# Sequence changes in a nanobody against an addiction module antidote protein

The target is an addiction module antidote protein, or possibly one domain of it.

Target sequence: MNKFKELLQEKGYTAYRLNKEHGIPTNTVNDLCNGKTAFSKIRVETALKLSQSLGMTIEEIYLYLYE

Starting nanobody (VHH): QVQLVESGGGLVQAGGSLRLSCAASGRGFSHYSVGWFRQAPGKEREIVGAIQSTTGSTYYADSVRGRVTISRDYAQNTVYLQMNSLKPEDTAVYYCAAVLGGLLSAILSESSYTYWGQGTQVTVSS

Predicted starting complex, target first:
């Protein structure tokens, strides 16, 4: 029920694919998916990589997750 | 999660106008950008244009620039494609499609789109 995990599923991504294709650390993605880390607390550099990977602006990701 | 239904297609004379509608059902449609695509017989499907989810900014393919306008009615969950000065070359099946978010690289790429309508035929006679 974590919205970040749902977002990845809709986009067809896994932690592995994000690491392999976009260089995002697997444990960072897993921590977002299990709620250990909030998207609002991650480094801007990581948020930018996620933005490019998911085809969404950082603002759009934030609004989807917290709206 | 999102279902899309196109309408408004039909037969029109060259130089005429037609307005296509893309009606959406499902939660959170406001978070989705919408693209219009078309596929003529024997050709690959191509983008016609798109409207971004958050900004409402529109983008158009060069082949239709100046002749089409995309607009969105958030209250009705509907996106429109207004086509003017139609040419026989515009004859195709027109599809609307939706994708979560509005990054330009995503909304211009057919493979980014998750949900697709069934299409509506537009035929422009000479």
């Amino acid at each position: 029920m974590n919205k970040f995990k749902e977002l990845l599923q809709e986009k067809g991504y896994t932690a592995y694919r994000l690491n392999k294709e976009h260089g995002i650390p697997t444990n960072t993605v897993n921590d977002l998916c299990n709620g250990k880390t909030a998207f609002s607390k991650i480094r801007v550099e990581t948020a930018l990589k996620l933005s490019q990977s998911l085809g969404m602006t950082i603002e759009e990701i934030y609004l989807y997750l917290y709206e | 999660q999102v279902q899309l239904v196109e309408s408004g297609g039909g037969l029109v004379q060259a130089g005429g106008s037609l307005r296509l509608s893309c009606a959406a059902s499902g939660r959170g449609f406001s978070h989705y950008s919408v693209g219009w695509f078309r596929q003529a017989p024997g050709k690959e499907r191509e983008i016609v244009g798109a409207i971004q989810s958050t900004t409402g900014s529109t983008y158009y393919a060069d082949s239709v620039r100046g002749r089409v306008t995309i607009s969105r009615d958030y209250a009705q969950n509907t996106v429109y494609l207004q086509m003017n000065s139609l040419k026989p070359e515009d004859t195709a099946v027109y599809y609307c499609a939706a994708v979560l978010g509005g990054l330009l690289s995503a909304i211009l790429s057919e493979s980014s789109y998750t949900y697709w309508g069934q299409g509506t035929q537009v035929t422009v006679s000479s």

Residues are numbered sequentially along each chain, not by an antibody scheme. All structures and outcomes here are computed rather than measured, with each change judged by how a structure predictor scores the interface.

In the starting design, the binder's CDR3 lies across the target's G55–M56 loop and neighboring helices. Its L100 packs against target L7, M56 and Y64 and makes a backbone hydrogen bond to K11. Binder L103 rests on G55 and M56, pairing backbones with G55, and binder A106 also touches G55. Target glutamates take further hydrogen bonds: E10 from Y32 and E67 from H31, both in CDR1, and E60 from CDR2's S53 and T54 and the backbone of CDR3's G102.

Each variant is built on and compared with the best design so far, called the parent. All changes are in the binder.

## 1. G102E and L103V

With G102E and L103V in CDR3, predicted affinity falls. The variant has no reliable pose, whereas the parent's G102 bonds to target E60 and its L103 covers G55 and M56. A glutamate beside E60 could be repelled, and the shorter, branched valine may fit the loop poorly, but the effects cannot be separated.

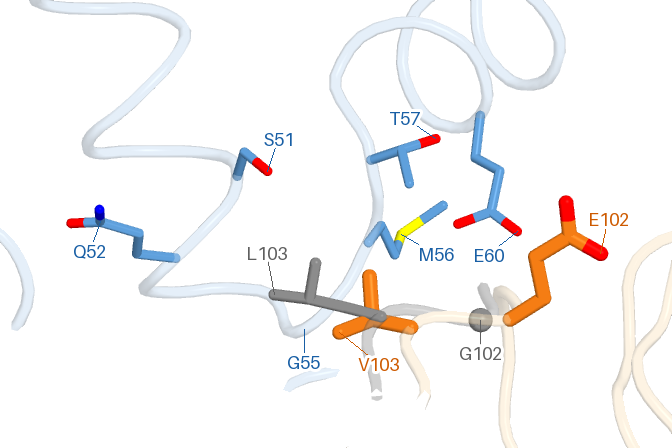
G102E and L103V near target G55, M56, T57 and E60, with old side chains gray, new ones orange and target residues blue. Only one of the repeated predictions is pictured each time, with dashes for its possible hydrogen bonds; the description keeps to bonds found in a majority of the models.

## 2. Y115R

Y115R, at the end of CDR3, raises predicted affinity. The tyrosine only grazes target E10, while the arginine forms a salt bridge with it. Binder T114 also gains a hydrogen bond to E10, and L103 now reaches target T57. Pairing a positive charge with this helix glutamate is the likely benefit. This variant becomes the parent.

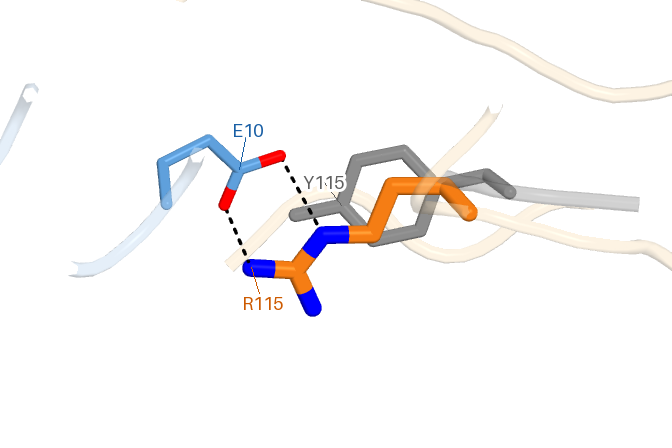
Y115R beside target E10.

## 3. S53L and L103S

The variant with S53L in CDR2 and L103S in CDR3 ranks worse. S53 only skims target E60 in the parent, and leucine finds no stable partner. Serine at 103 gives up the backbone bond to G55 and the packing along G55–T57, merely brushing G55 and E60. Binder H31 also loses its bond to E67. The lost leucine packing is a plausible cause, though it is not tested alone.

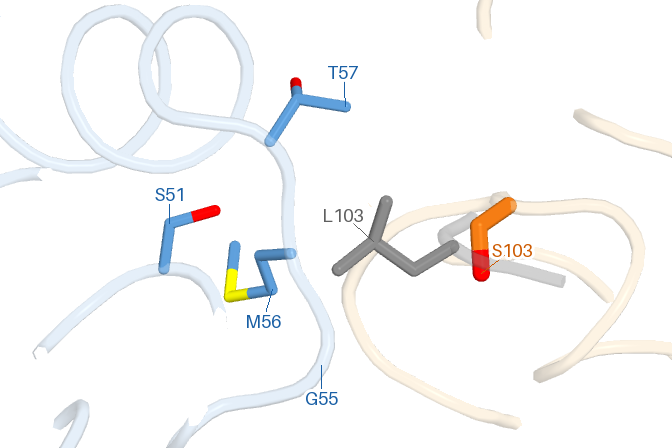
L103S near target S51, G55, M56 and T57.

## 4. S30H and Q52R

Predicted affinity increases with S30H in CDR1 and Q52R in CDR2. S30 has no lasting target contact, and histidine just reaches E67, the target's last residue. Binder position 52 makes no consistent contact before or after. Added positive charge might suit this acidic surface, but the contacts do little to explain the gain. Both changes pass into the new parent.

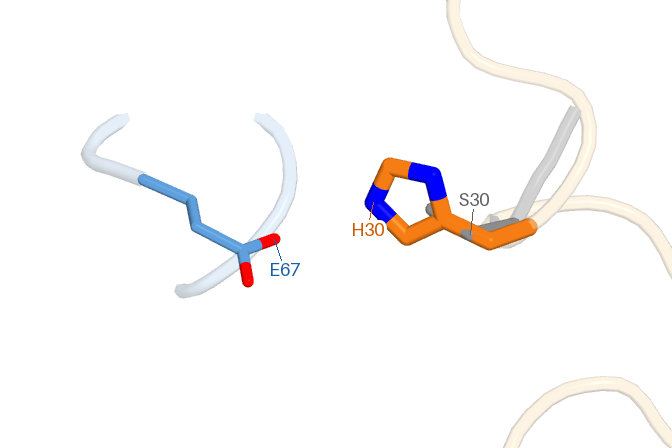
S30H beside target E67.

## 5. T54R and R115Y

Combining T54R in CDR2 with the reversion R115Y is inferior by the score. R54 trades the threonine's hydrogen bond and packing at target E60 for packing on L63 and a salt bridge to E67. Y115 touches E10 but cannot pair with its charge, and binder T114 loses its bond there, while L100 shifts from E10 toward L7. Since this undoes the favorable change of variant 2, the reversion is the likelier cost.

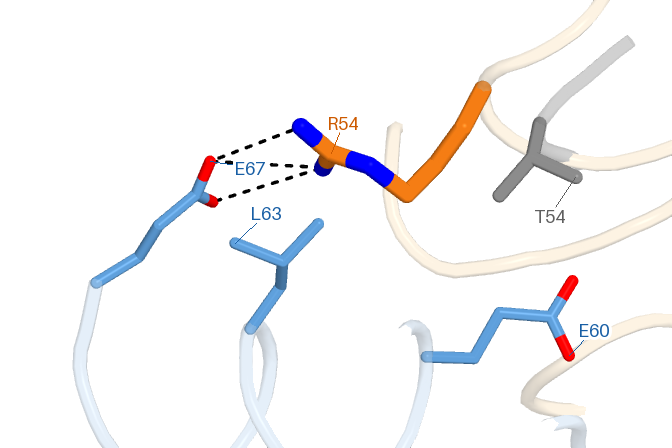
T54R among target E60, L63 and E67.

## 6. Y32F and L100G

Y32F in CDR1 with L100G in CDR3 sends predicted affinity sharply down, and no dependable pose emerges. Phenylalanine lacks the hydroxyl available to Y32 for bonding to target E10. Glycine removes the whole side chain that packs against E10, M56 and Y64. Either loss could contribute.

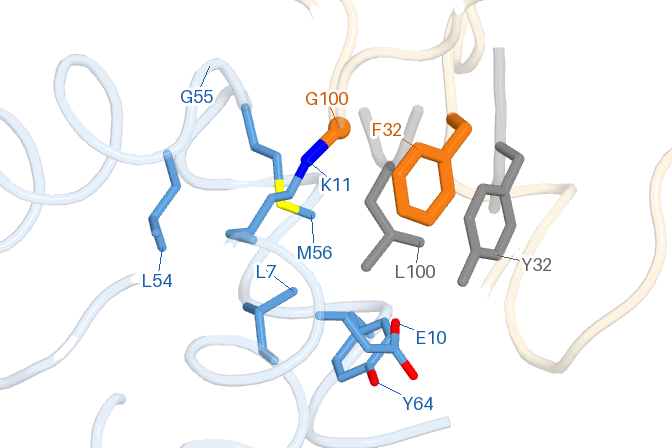
Y32F and L100G near target L7, E10, K11, M56 and Y64.

## 7. L100A

L100A alone ranks far worse. Alanine keeps the backbone bond to target K11 and still touches M56, but it cannot reach E10 or Y64. Further along CDR3, L103 loses its backbone pairing with G55 and its contact with T57. The leucine's bulk therefore seems both to fill a largely hydrophobic site and to hold the loop in place.

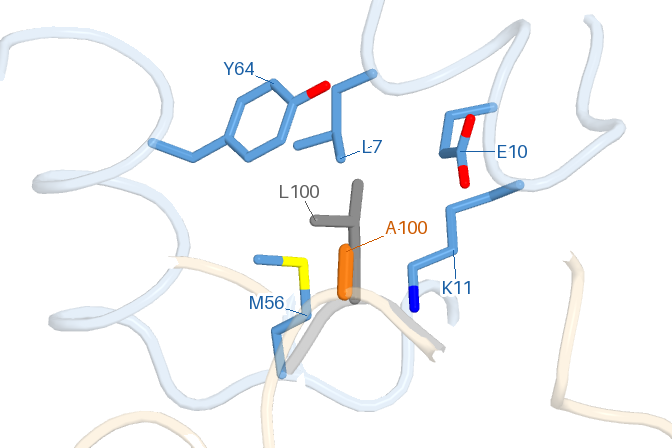
L100A among target L7, E10, K11, M56 and Y64.

## 8. H31I and S53K

Predicted affinity drops steeply with H31I in CDR1 and S53K in CDR2. H31 packs on target Y64 in the parent, and isoleucine keeps that contact and adds L63. K53 grazes L63 instead of pairing with E60, which the serine brushed. Binder Y32 stops packing on E10, which may signal a shift in CDR1, but these modest differences do not account for so large a loss.

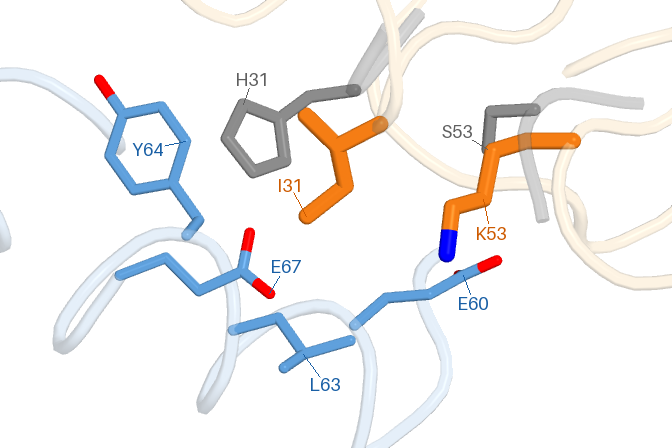
H31I and S53K near target E60, L63, Y64 and E67.

## 9. T54R

T54R by itself leaves predicted affinity about level, and the parent stays. The arginine gives up the hydrogen bond and packing at target E60 and lies against L63, this time without a salt bridge to E67. The exchange appears even, suggesting that the threonine's bond is replaceable and that R115Y drove the loss in variant 5.

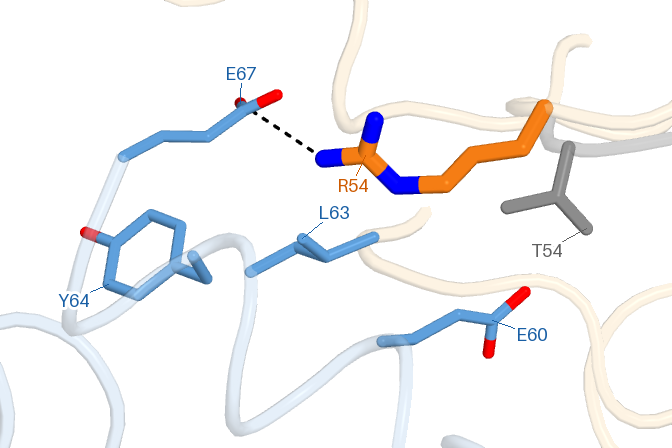
T54R near target E60, L63, Y64 and E67.

## 10. T54P and G101L

The pairing of T54P in CDR2 and G101L in CDR3 is far inferior by the score, with no trustworthy pose. Proline cannot make the threonine's bond to target E60 and constrains the backbone. G101 lightly touches G55, M56 and E60, so a leucine may have no room there. Neither change is isolated.

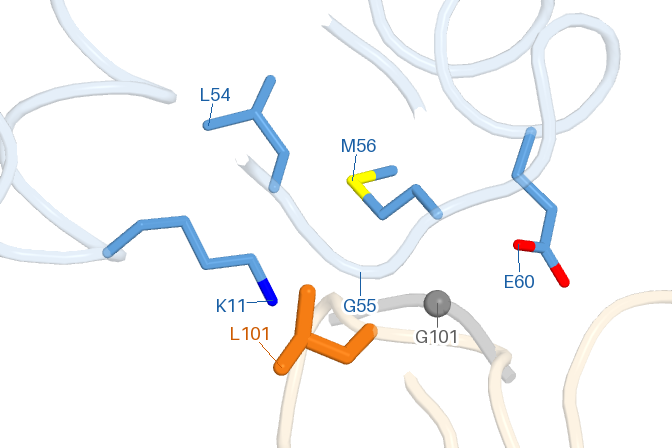
G101L near target K11, G55, M56 and E60.

## 11. Y32K and L100F

With Y32K and L100F, predicted affinity decreases greatly, and the binder cannot be placed with confidence. Lysine could in principle pair with target E10, but it lacks the ring that Y32 packs there. Phenylalanine is hydrophobic like L100, yet may be too broad and rigid for the space by M56 and Y64.

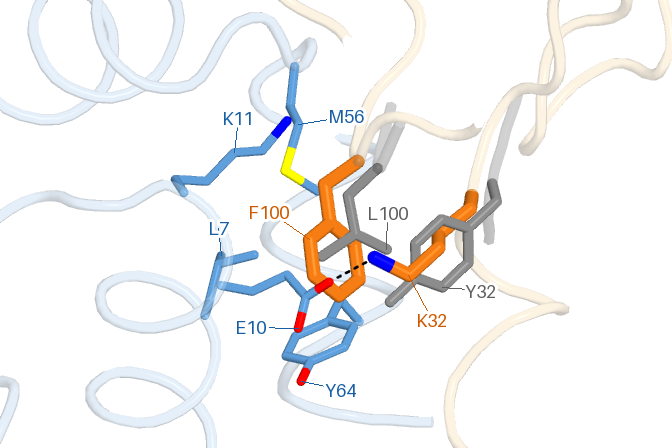
Y32K and L100F near target L7, E10, K11, M56 and Y64.

## 12. S53G and T54I

S53G and T54I, neighbors in CDR2, together rank better. Glycine drops the serine's faint contact with target E60. Isoleucine loses the threonine's hydrogen bond but packs on both E60 and L63. A branched hydrocarbon plausibly suits the leucine and the glutamate's carbon stem, and glycine may help the loop turn, though the credit cannot be divided. Both are carried forward in the new parent.

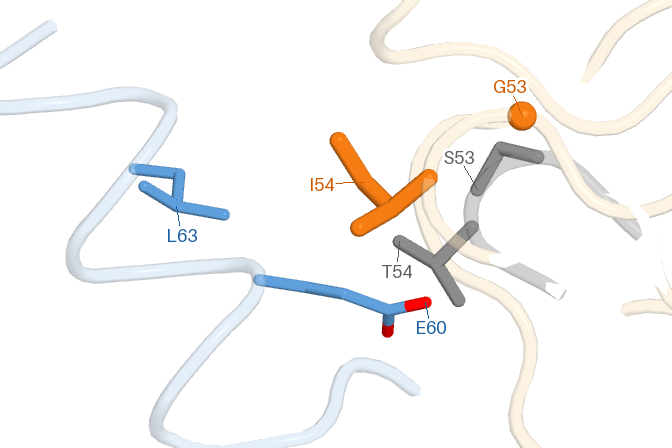
S53G and T54I beside target E60 and L63.

## 13. L103F

L103F lowers predicted affinity by a wide margin. The ring keeps the leucine's packing on target G55, M56 and T57, adds target S51 and Q52, and leaves the backbone bond to G55 intact. However, binder A106 loses contact with G55 and T114 stops packing on E10. The larger residue may displace the rest of CDR3, so its extra contacts come at a price.

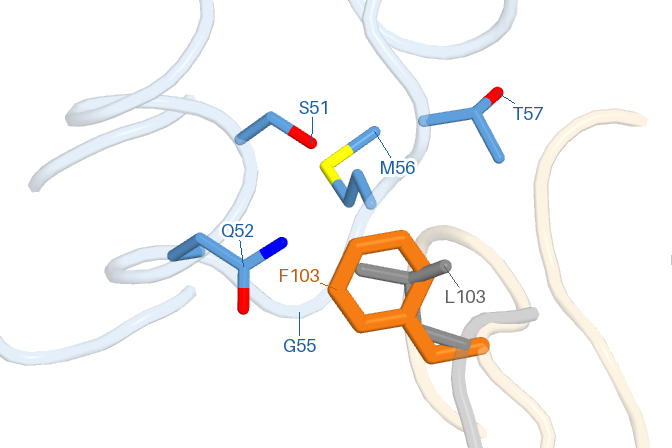
L103F against target S51, Q52, G55, M56 and T57.

## 14. Y32F and G102I

The variant carrying Y32F and G102I ranks much worse. F32 still packs on target E10 but makes no hydrogen bond to it. I102 keeps the backbone bond to E60 and adds packing there. The missing hydroxyl could be responsible, as could strain from a branched residue in place of a flexible glycine.

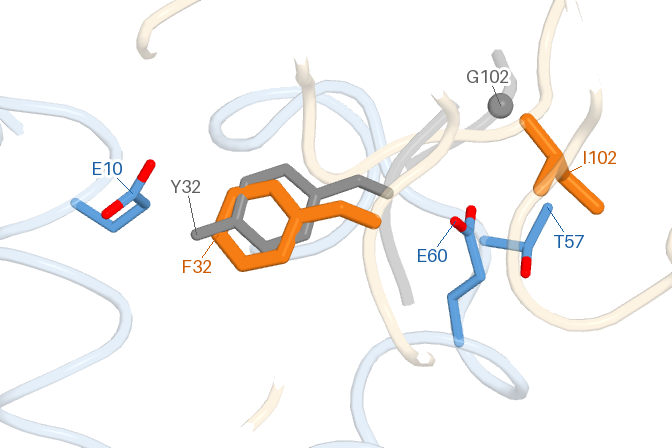
Y32F and G102I near target E10, T57 and E60.

## 15. Y32W and G101F

Predicted affinity falls heavily with Y32W and G101F, and the pose becomes uncertain. Tryptophan is larger than Y32 and lacks its hydroxyl for target E10. Phenylalanine puts a ring where G101 sits close to G55, M56 and E60. Crowding at either position is a reasonable guess.

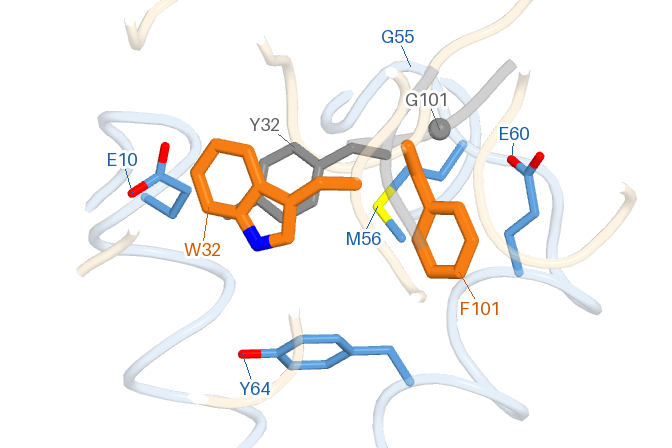
Y32W and G101F near target E10, G55, M56, E60 and Y64.

## 16. G102Y

On its own, G102Y is greatly inferior by the score. The parent's glycine bonds to target E60 through its backbone, whereas the tyrosine variant yields no convincing pose. Together with the glutamate and isoleucine variants, this suggests that the position needs glycine's small size or backbone freedom.

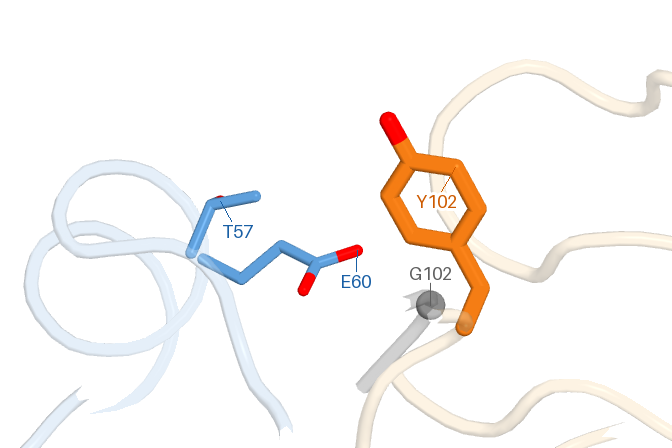
G102Y near target T57 and E60.

## 17. V99D and G101H

V99D and G101H, both in CDR3, bring a large decrease in predicted affinity and leave the pose unresolved. V99 only brushes target K11, and an aspartate there could attract that lysine but also repel E10. Histidine again adds bulk where G101 lies near G55, M56 and E60. Tight space at 101 would fit every replacement tried, though each comes with a second change.

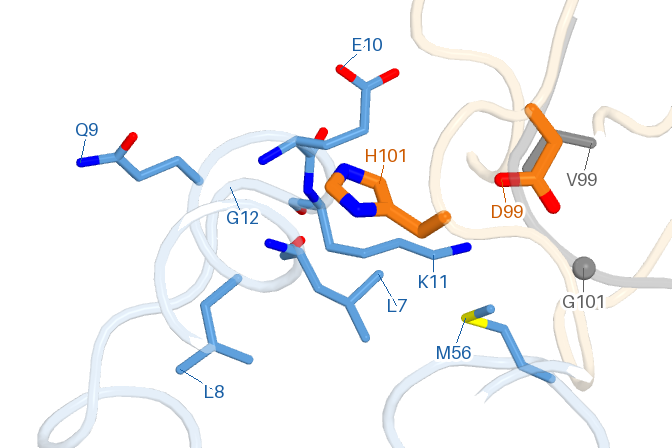
V99D and G101H, laid onto the parent's pose, near target E10, K11 and M56.

## 18. Y32N

Y32N alone ranks far below the parent. Tyrosine both packs on target E10 and hydrogen-bonds to it, while asparagine holds no lasting contact with the target. It can donate hydrogen bonds but is probably too short to reach, so polarity alone does not seem to be enough.

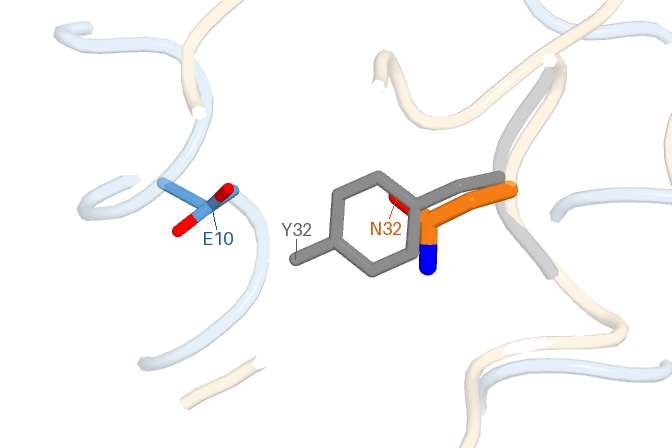
Y32N near target E10.

## 19. Y32N and L100I

When Y32N is joined by L100I, predicted affinity again falls far below the parent's. N32 once more loses the tyrosine's hold on target E10. I100 keeps the leucine's packing on E10, M56 and Y64 and its backbone bond to K11, and adds L7. Y32N alone causes a large loss, so this shows only that isoleucine does not rescue it.

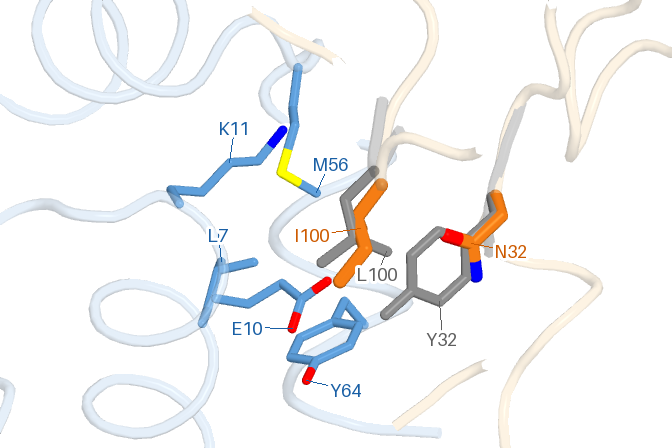
Y32N and L100I near target L7, E10, K11, M56 and Y64.

## The final design

The best design is variant 12, which carries S30H, Q52R, S53G, T54I and Y115R. It ranks far better than the start, and its predicted interface is confident.

Final sequence: QVQLVESGGGLVQAGGSLRLSCAASGRGFHHYSVGWFRQAPGKEREIVGAIRGITGSTYYADSVRGRVTISRDYAQNTVYLQMNSLKPEDTAVYYCAAVLGGLLSAILSESSYTRWGQGTQVTVSS

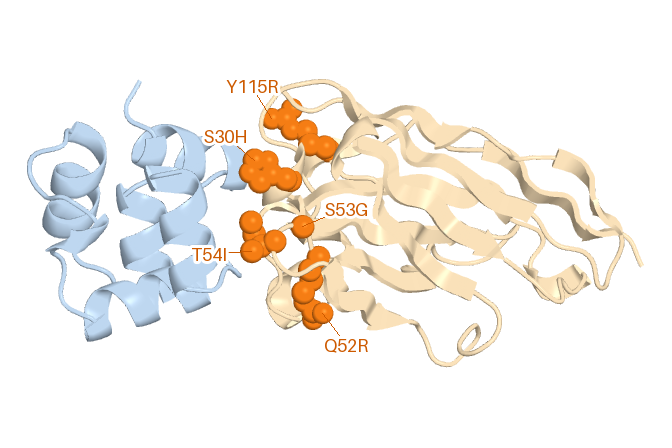
The final complex, with the target pale blue, the binder pale orange and side chains that differ from the start as orange spheres.

## What this target wants from a binder

The predictions favor a closely fitted CDR3 over the target's G55–T57 loop. Binder L100 supplies hydrophobic bulk against M56 and Y64, while L103 covers the loop and A106 rests on G55. Backbone bonds run from L100 to K11, G102 to E60 and L103 to G55. Leucine looks well sized at both 100 and 103, since alanine at the first and phenylalanine at the second each cost much predicted affinity. Glycine is favored at 102 and probably at 101, where the evidence comes only from paired changes.

At target E10, the predictions favor long polar partners: binder Y32 with its ring and hydroxyl, and R115 with its positive charge, supported by a hydrogen bond from T114. Every variant replacing Y32 ranks far worse, although only asparagine is tested alone.

The edge near target E60, L63 and E67 appears more adaptable. In the final model, binder I54 packs on E60 and L63 next to G53, H30 hydrogen-bonds to E67, and H31 lies against L63, Y64 and E67. The gains here come from paired changes, and binder R52 has no clear contact role.

The predictions argue against enlarging the CDR3 glycines, shrinking the leucines, enlarging L103, or giving up the tyrosine and arginine at E10. Extra contacts at one residue are a poor guide when the rest of the loop loses its fit.